# Reading an antibody interface with a DUF3630 family protein

The target, a DUF3630 family protein from Chitinophagaceae (residues unprefixed): MQTKNGYPEVVLAAPCESSFFYTTADWLRHEIGISFCNKEKQQNSIYWKFYFGTGIIVLKYDPSTGISLCPAQFANATIEEKAAFKMLTDTMEKANVLIS

The starting antibody Fv (heavy chain H:, light chain L:, each numbered sequentially): VH: QVQLVQSGAEVKKPGASVKVSCKASGYTFTNITINWVRQATGQGLEWMGWMNPNKGETGYAQKFQGRVTMTRNTSISTAYMELSSLRSEDTAVYYCARVYLEFRGRIILYLDVWGQGTTVTVSS VL: QSVLTQPPSVSAAPGQKVTISCSGSSSLIEDGSVYWYQQLPGTAPKLLIYSDSNRPSGIPDRFSGSKSGTSATLGITGLQTGDEADYYCGTLPSNSDEAWVFGGGTKLTVL

Co-folded model of the target and the binder:
């Protein structure tokens, strides 16, 4: 649990241009190995969903809050769906994909 | 320094195959995806596919699906691109390029280091 | 295959300013990440601009990138004879699982 809204959230970027959403999505696809199953855009916000384990995760963009990951069901996510989200974030850390 | 060094020029007949190598140095080969891009004489850049050296996963451009195979040998930090059933239209310079990846408050991703290119000429 | 369109050539005198356009579908440009590459004669491409408007280390600020709608622009000020090259836009598009899409290139001549 990482937010006041009762669901976990991992922030990947502070507010930035939307072009960085697409580089983040490409990284998830090619370095983590996910496939997006639903892609929505609402004016200035972007919501792309993908399956990971038994859960559905959303990659979110908003110009005022940046880029983040959370369970697609937000506060309605089950214990199993939150566990799938934790597996994703653990996998990202273990892959040692940060290079600088 | 980070380098990608490619194998030498090749001359092939139509119907043959070519396998181009790309040897990496100066970084951890298994951590970085390699892309292959070609350029016919006097023409633009054409993306062919990517290969992740960690597990050998690949994704190919639709145009090359069924004719291209991208592989690696992690023990010698070398990526390979093999193109089969060559035609005269496959005459081009073939480049390998690595993905630069940096996490500095956002994900920065681009093709930063390119090999010197390998000229493949297909002629009868 | 998705298409990025660039003018085939542009020219300007040393010291002047030039722009190079890149246009395509919304999924290629508006809803994507735009890149610019310089290719000097006989060499591999070199990155000038990533993620629409950002310069990697070592690229001087006389190179700039911008994007509006379905059009992206590379700007070059203070032209030098060494800038004579082919310039390619490229994208990571929103509508493709393939990855990089490149434009046809623009030949810059510095007169």

All structures and changes in binding here are computed predictions, and none has been checked by experiment.

## Around target Asp26 and His30

L:Leu92, in CDR-L3, rests against target Asp26. Is the effect of L:Leu92 to Tyr on affinity positive, negative or null?

Prediction: Strongly negative. The variant cannot be placed reliably on the target, perhaps because an aromatic ring needs more room than this site offers.

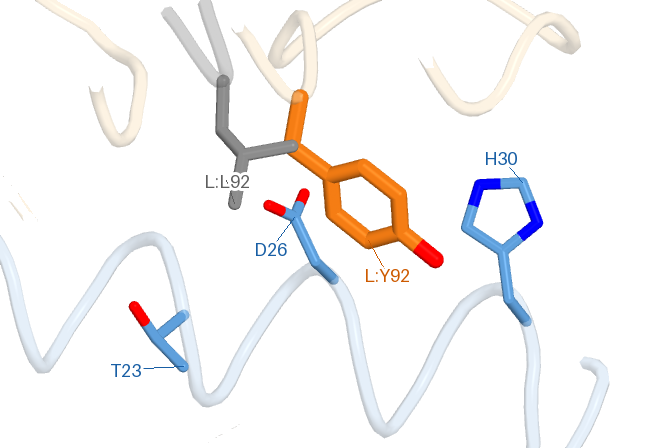
L:Leu92 to Tyr, with the old side chain gray, the new one orange, and target Thr23, Asp26 and His30 blue. Only one of the repeated predictions is pictured each time, with dashes for its possible hydrogen bonds; the description keeps to bonds found in a majority of the models.

H:Asn52, in CDR-H2, hydrogen-bonds to the backbone of His30. Which tag fits H:Asn52 to Glu: better, worse or tie?

Prediction: Worse, by a wide margin. Glutamate finds no stable contact, and H:Thr33 loses its hydrogen bond to Glu31. A carboxylate cannot donate a hydrogen bond as the amide can, and it may also repel Glu31.

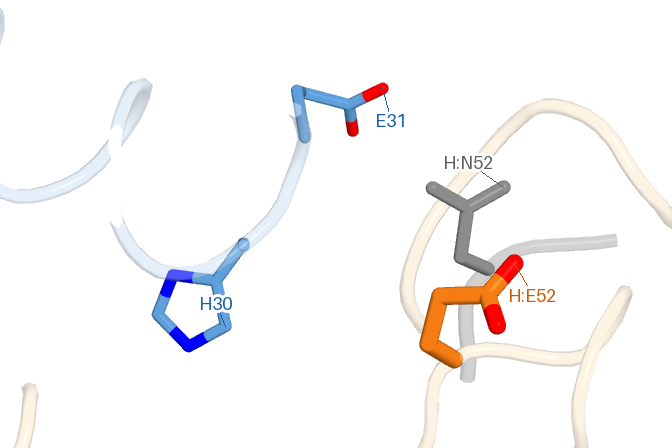
H:Asn52 to Glu, beside target His30 and Glu31.

Return to the leucine that lies against Asp26. Is L:Leu92 to Ile harmful or helpful?

Prediction: Helpful, apparently, and this variant becomes the working design. Isoleucine keeps the Asp26 contact. L:Ser33 and L:Tyr35 gain hydrogen bonds to Thr23, while the H:Ile107 backbone loses its own. Branching closer to the backbone, with no added bulk, may seat the light chain better.

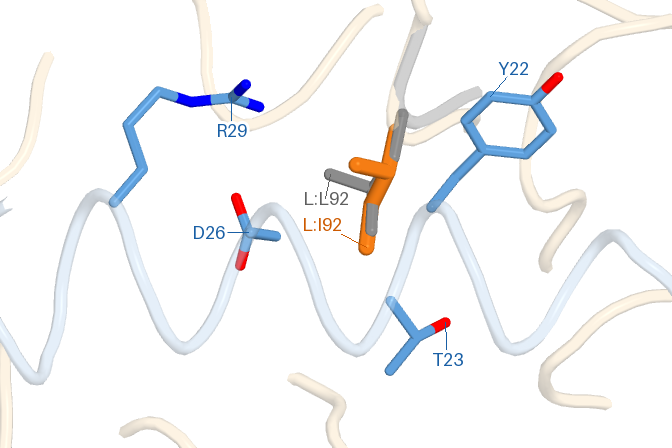
L:Leu92 to Ile, among target Tyr22, Thr23, Asp26 and Arg29.

## CDR-H3 and CDR-L1 along the target helix

H:Arg106, in CDR-H3, leans on Phe20. Does H:Arg106 to Phe make a better or a worse binder?

Prediction: A much worse binder. The new ring still meets Phe20, but the bond from L:Tyr35 to Thr23 disappears. These contacts hardly explain so large a drop.

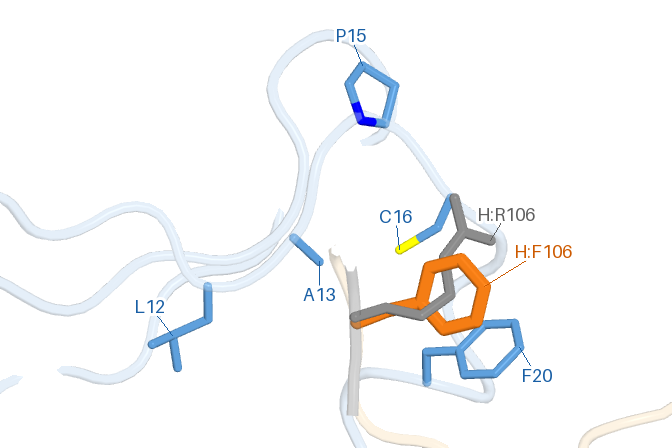
H:Arg106 to Phe, with target Leu12, Ala13, Pro15, Cys16 and Phe20.

Next door, H:Ile107 sits against Thr24 and Trp27. Would H:Ile107 to Lys cost the binder its grip?

Prediction: Yes, its grip would loosen greatly. No dependable bound arrangement emerges. A likely reason is that lysine brings a charge, which prefers water, onto a largely nonpolar patch.

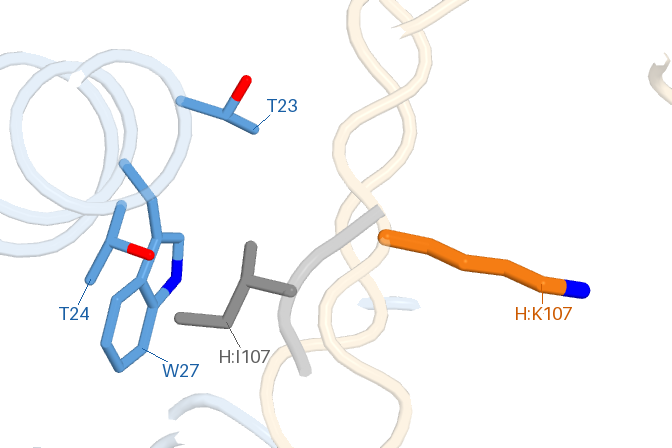
H:Ile107 to Lys, overlaid on the earlier design's pose, with target Thr23, Thr24 and Trp27.

In the same loop, H:Phe103 contacts Trp27, Asn96 and Ile99. Does H:Phe103 to Leu leave binding better or worse than in the working design?

Prediction: Worse. Leucine touches Trp27 and Val97. The H:Ile107 backbone regains its bond to Thr23, but L:Ser33 and L:Tyr35 lose theirs, and L:Ser33 also lets go of the Ser19 backbone. The smaller side chain may shift how both chains sit.

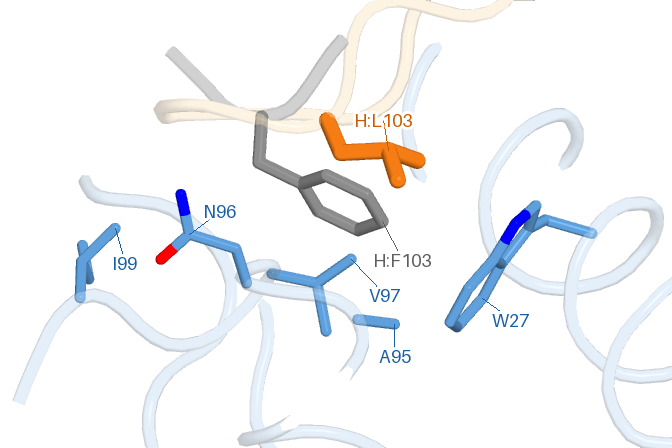
H:Phe103 to Leu, near target Trp27, Ala95, Asn96, Val97 and Ile99.

L:Gly32, in CDR-L1, only grazes Ser19 and Tyr22. Is the effect of L:Gly32 to Met positive, negative or null?

Prediction: Negative, and large. The modelled complex is too uncertain to read contacts from. There may be no space for a side chain here, or the loop may need a backbone shape that glycine allows.

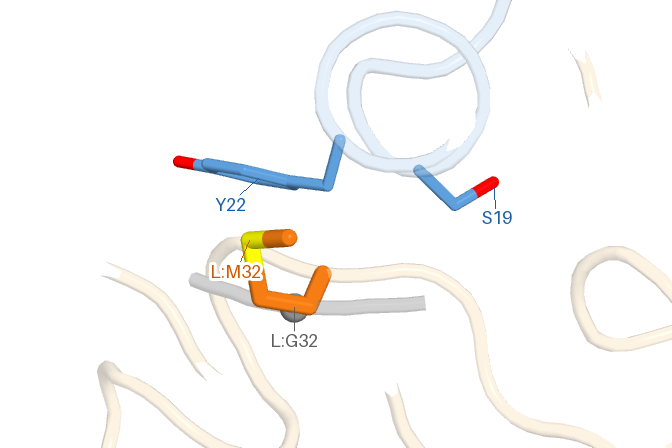
L:Gly32 to Met, overlaid on the earlier design's pose, with target Ser19 and Tyr22.

Consider H:Ile107 again, still against Thr24 and Trp27. Would you tag H:Ile107 to Thr better, worse or tie?

Prediction: Worse. Threonine holds no lasting contact, H:Arg106 leaves Phe20, and H:Leu109 leaves Trp27. New contacts from H:Phe103 to Leu12 and Thr24, and from H:Ile108 to Ala13, do not compensate. Together with the lysine variant, this suggests the site needs a sizeable hydrophobic side chain.

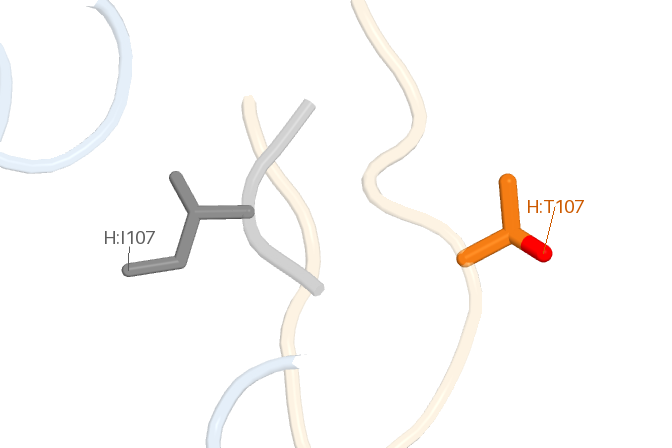
H:Ile107 to Thr, with the old binder overlaid on the new pose and no target residue near enough to draw.

## CDR-H2 and CDR-H1 at the end of the helix

H:Asn52 retains its bond to the His30 backbone. Is H:Asn52 to Phe harmful or helpful?

Prediction: Very harmful, apparently. The ring merely brushes His30 and Glu31, and L:Tyr35 loses its bond to Thr23. Neither phenylalanine nor glutamate has a side-chain hydrogen-bond donor, which probably accounts for both results.

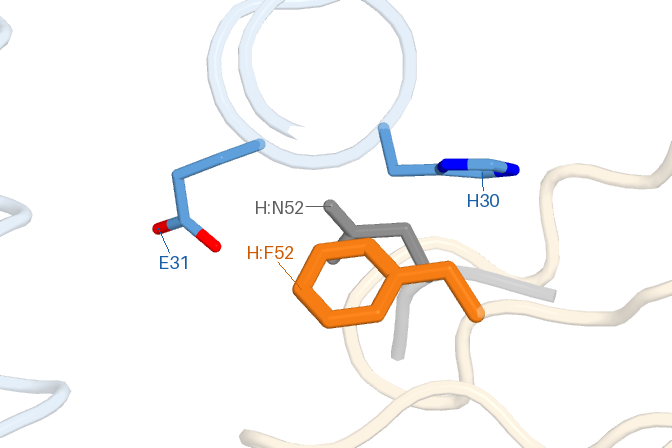
H:Asn52 to Phe, beside target His30 and Glu31.

H:Glu57, also in CDR-H2, has no consistent partner on the target. Does H:Glu57 to Phe give a better or a worse binder?

Prediction: A better binder, and the swap joins L:Ile92 in the working design. The ring settles on Ile32 and Gly33. H:Thr33 now packs against His30 and hydrogen-bonds to it, while H:Trp50 trades its His30 bond for contact with Arg29, and L:Asp31 leaves Tyr22. The gain plausibly comes from covering nonpolar surface that glutamate left unused.

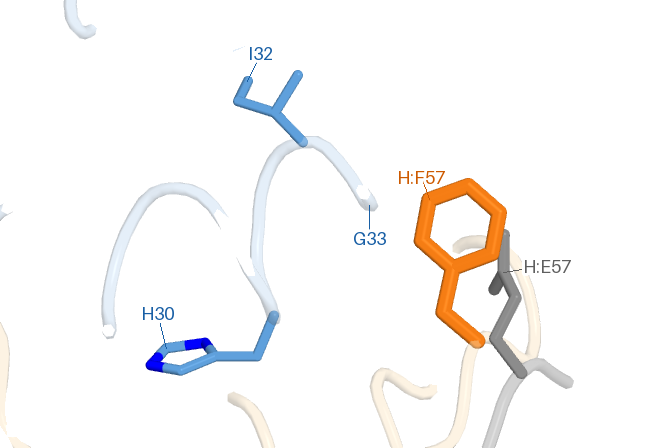
H:Glu57 to Phe, with target His30, Ile32 and Gly33.

H:Thr33, in CDR-H1, now lies against His30 and hydrogen-bonds to both it and Glu31. Would H:Thr33 to His loosen the binder's grip?

Prediction: Yes, sharply. Histidine still touches His30 but makes neither bond. Contacts from H:Trp50 to Arg29, H:Val99 to His30 and H:Leu101 to Glu31 also go. The bulkier ring seems unable to reproduce the geometry of threonine's hydroxyl.

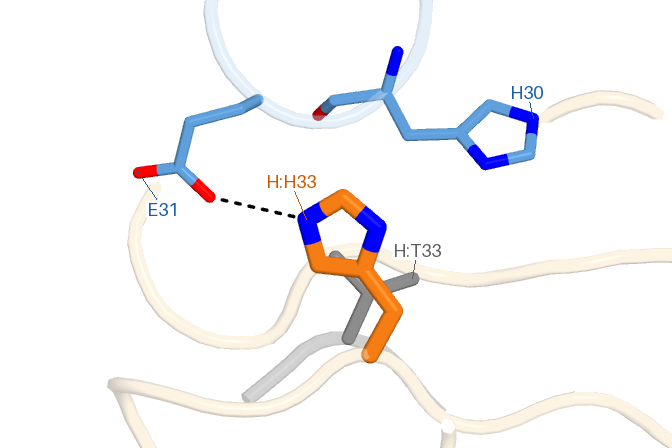
H:Thr33 to His, facing target His30 and Glu31.

## Beside target Trp48 and Trp27

L:Pro93, in CDR-L3, makes only glancing contact with Trp48. Is the effect of L:Pro93 to Ile positive, negative or null?

Prediction: Heavily negative. Isoleucine finds no regular partner. The H:Ile107 backbone bonds to Thr23 and L:Asp31 returns to Tyr22, but H:Val99, H:Leu101 and H:Leu109 lose contact with His30, Glu31 and Thr23, respectively. Proline's rigidity may hold the loop in a shape that positions the rest of the interface.

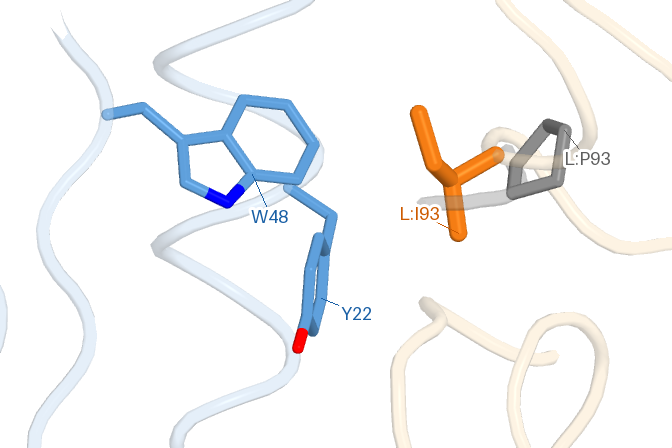
L:Pro93 to Ile, near target Tyr22 and Trp48.

H:Leu101, in CDR-H3, presses on Trp27 and Glu31. Which tag suits H:Leu101 to Ser: better, worse or tie?

Prediction: Better, so the working design takes this swap too. Serine scarcely reaches Trp27, and H:Ile107 gains Val97. H:Phe103 and H:Leu109 come off Trp27, and H:Val99 comes off His30. A smaller residue may let the loop resettle, but the contacts alone do not explain the gain.

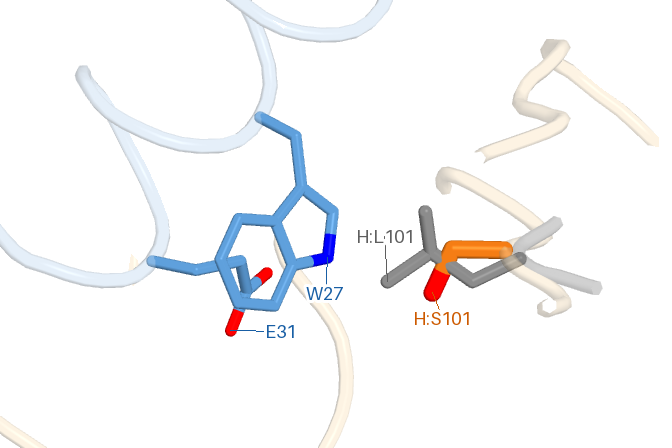
H:Leu101 to Ser, beside target Trp27 and Glu31.

## Near target Thr23 and the tip of CDR-H3

H:Ile108 just skims Phe20 and Thr23. Is H:Ile108 to Trp harmful or helpful?

Prediction: Severely harmful, apparently. Tryptophan does pack against Phe20, H:Leu109 reaches Asp26, and H:Trp50 bonds to His30. However, H:Thr33 loses its His30 bond, and L:Ser33 stops packing against Ser19. The large ring may win its contact by displacing more useful ones.

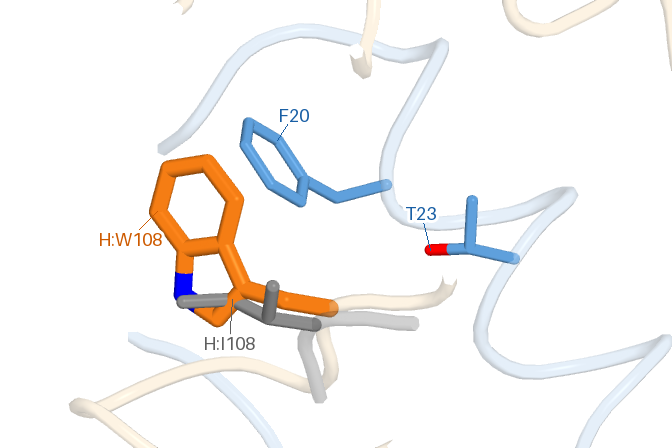
H:Ile108 to Trp, with target Phe20 and Thr23.

L:Tyr35, in CDR-L1, by now touches Thr23 only lightly. Does L:Tyr35 to Ser make a better or a worse binder?

Prediction: A far worse binder. Serine has no stable hold on the target. H:Ile108 gains Phe20 and H:Leu109 gains Asp26 and Trp27, but L:Asp31 loses its packing and salt bridge with Lys41, and L:Ser33 its bond to the Ser19 backbone. The tyrosine ring may brace the surrounding loops.

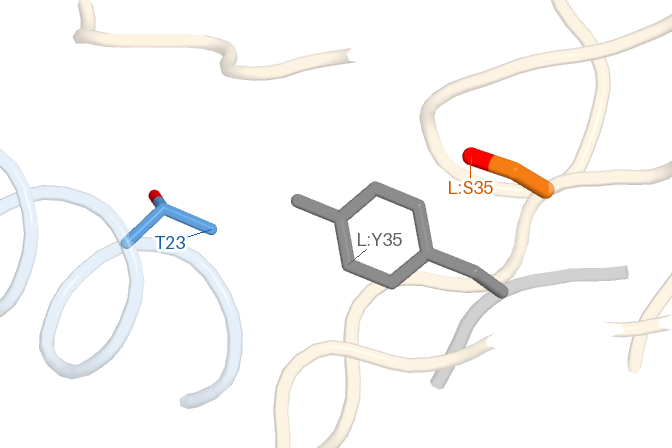
L:Tyr35 to Ser, near target Thr23.

H:Gly105 is in faint contact with Leu12, Ala13, Ala14 and Ile99. Would H:Gly105 to Trp weaken the binder's grip?

Prediction: Yes, by a great deal. Despite its size, tryptophan only grazes Leu12, Ala13 and Ala14. H:Phe103 and H:Leu109 return to Trp27, while H:Thr33 loses its His30 bond and H:Trp50 leaves Arg29. Glycine may permit a turn that tryptophan strains.

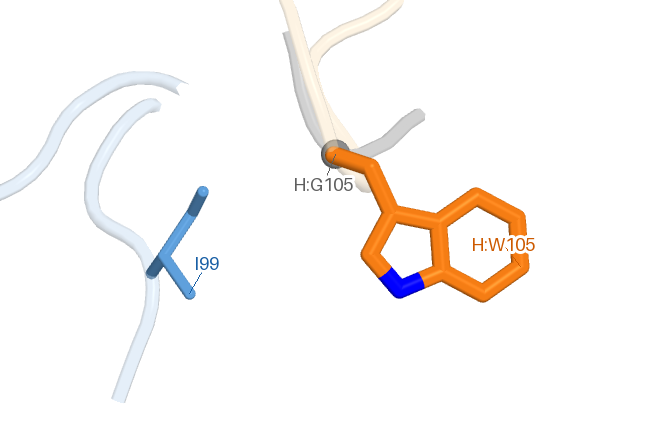
H:Gly105 to Trp, near target Ile99.

## The whole interface

The best design combines L:Leu92 to Ile, H:Glu57 to Phe and H:Leu101 to Ser. It is predicted to bind far better than the start, and its interface is modelled with confidence.

Its sequence: VH: QVQLVQSGAEVKKPGASVKVSCKASGYTFTNITINWVRQATGQGLEWMGWMNPNKGFTGYAQKFQGRVTMTRNTSISTAYMELSSLRSEDTAVYYCARVYSEFRGRIILYLDVWGQGTTVTVSS VL: QSVLTQPPSVSAAPGQKVTISCSGSSSLIEDGSVYWYQQLPGTAPKLLIYSDSNRPSGIPDRFSGSKSGTSATLGITGLQTGDEADYYCGTIPSNSDEAWVFGGGTKLTVL

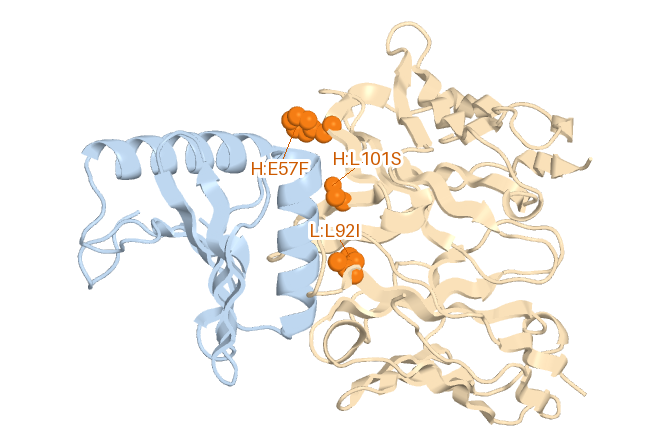
The final complex, with the target pale blue, the binder pale orange and the side chains that differ from the start as orange spheres.

What, then, does this target want? Around His30 and Glu31, the predictions favor compact hydrogen-bonding side chains at H:Thr33 and H:Asn52, flanked by aromatics: H:Trp50 on Arg29 and His30, and H:Phe57 on Ile32 and Gly33. In CDR-H3, they favor a ring at H:Phe103 against Asn96 through Ile99, hydrophobic H:Ile107 on Trp27 and Val97, H:Arg106 on Phe20, and small H:Ser101.

On the light chain, they favor branched, aliphatic L:Ile92 against Tyr22 and Asp26. L:Ser33 and L:Ser51 hydrogen-bond to Ser19 and Thr23, L:Ser94 rests on Tyr22 and Trp48, and acidic L:Asp31 and L:Asp97 pair with Lys41 and Arg29.

The predictions argue against polar or charged replacements for H:Ile107, removing the amide of H:Asn52, and rings in place of L:Ile92, H:Thr33, H:Arg106 or H:Ile108. They also favor keeping L:Gly32, H:Gly105, L:Pro93 and L:Tyr35, which hardly touch the target but probably shape the loops that do.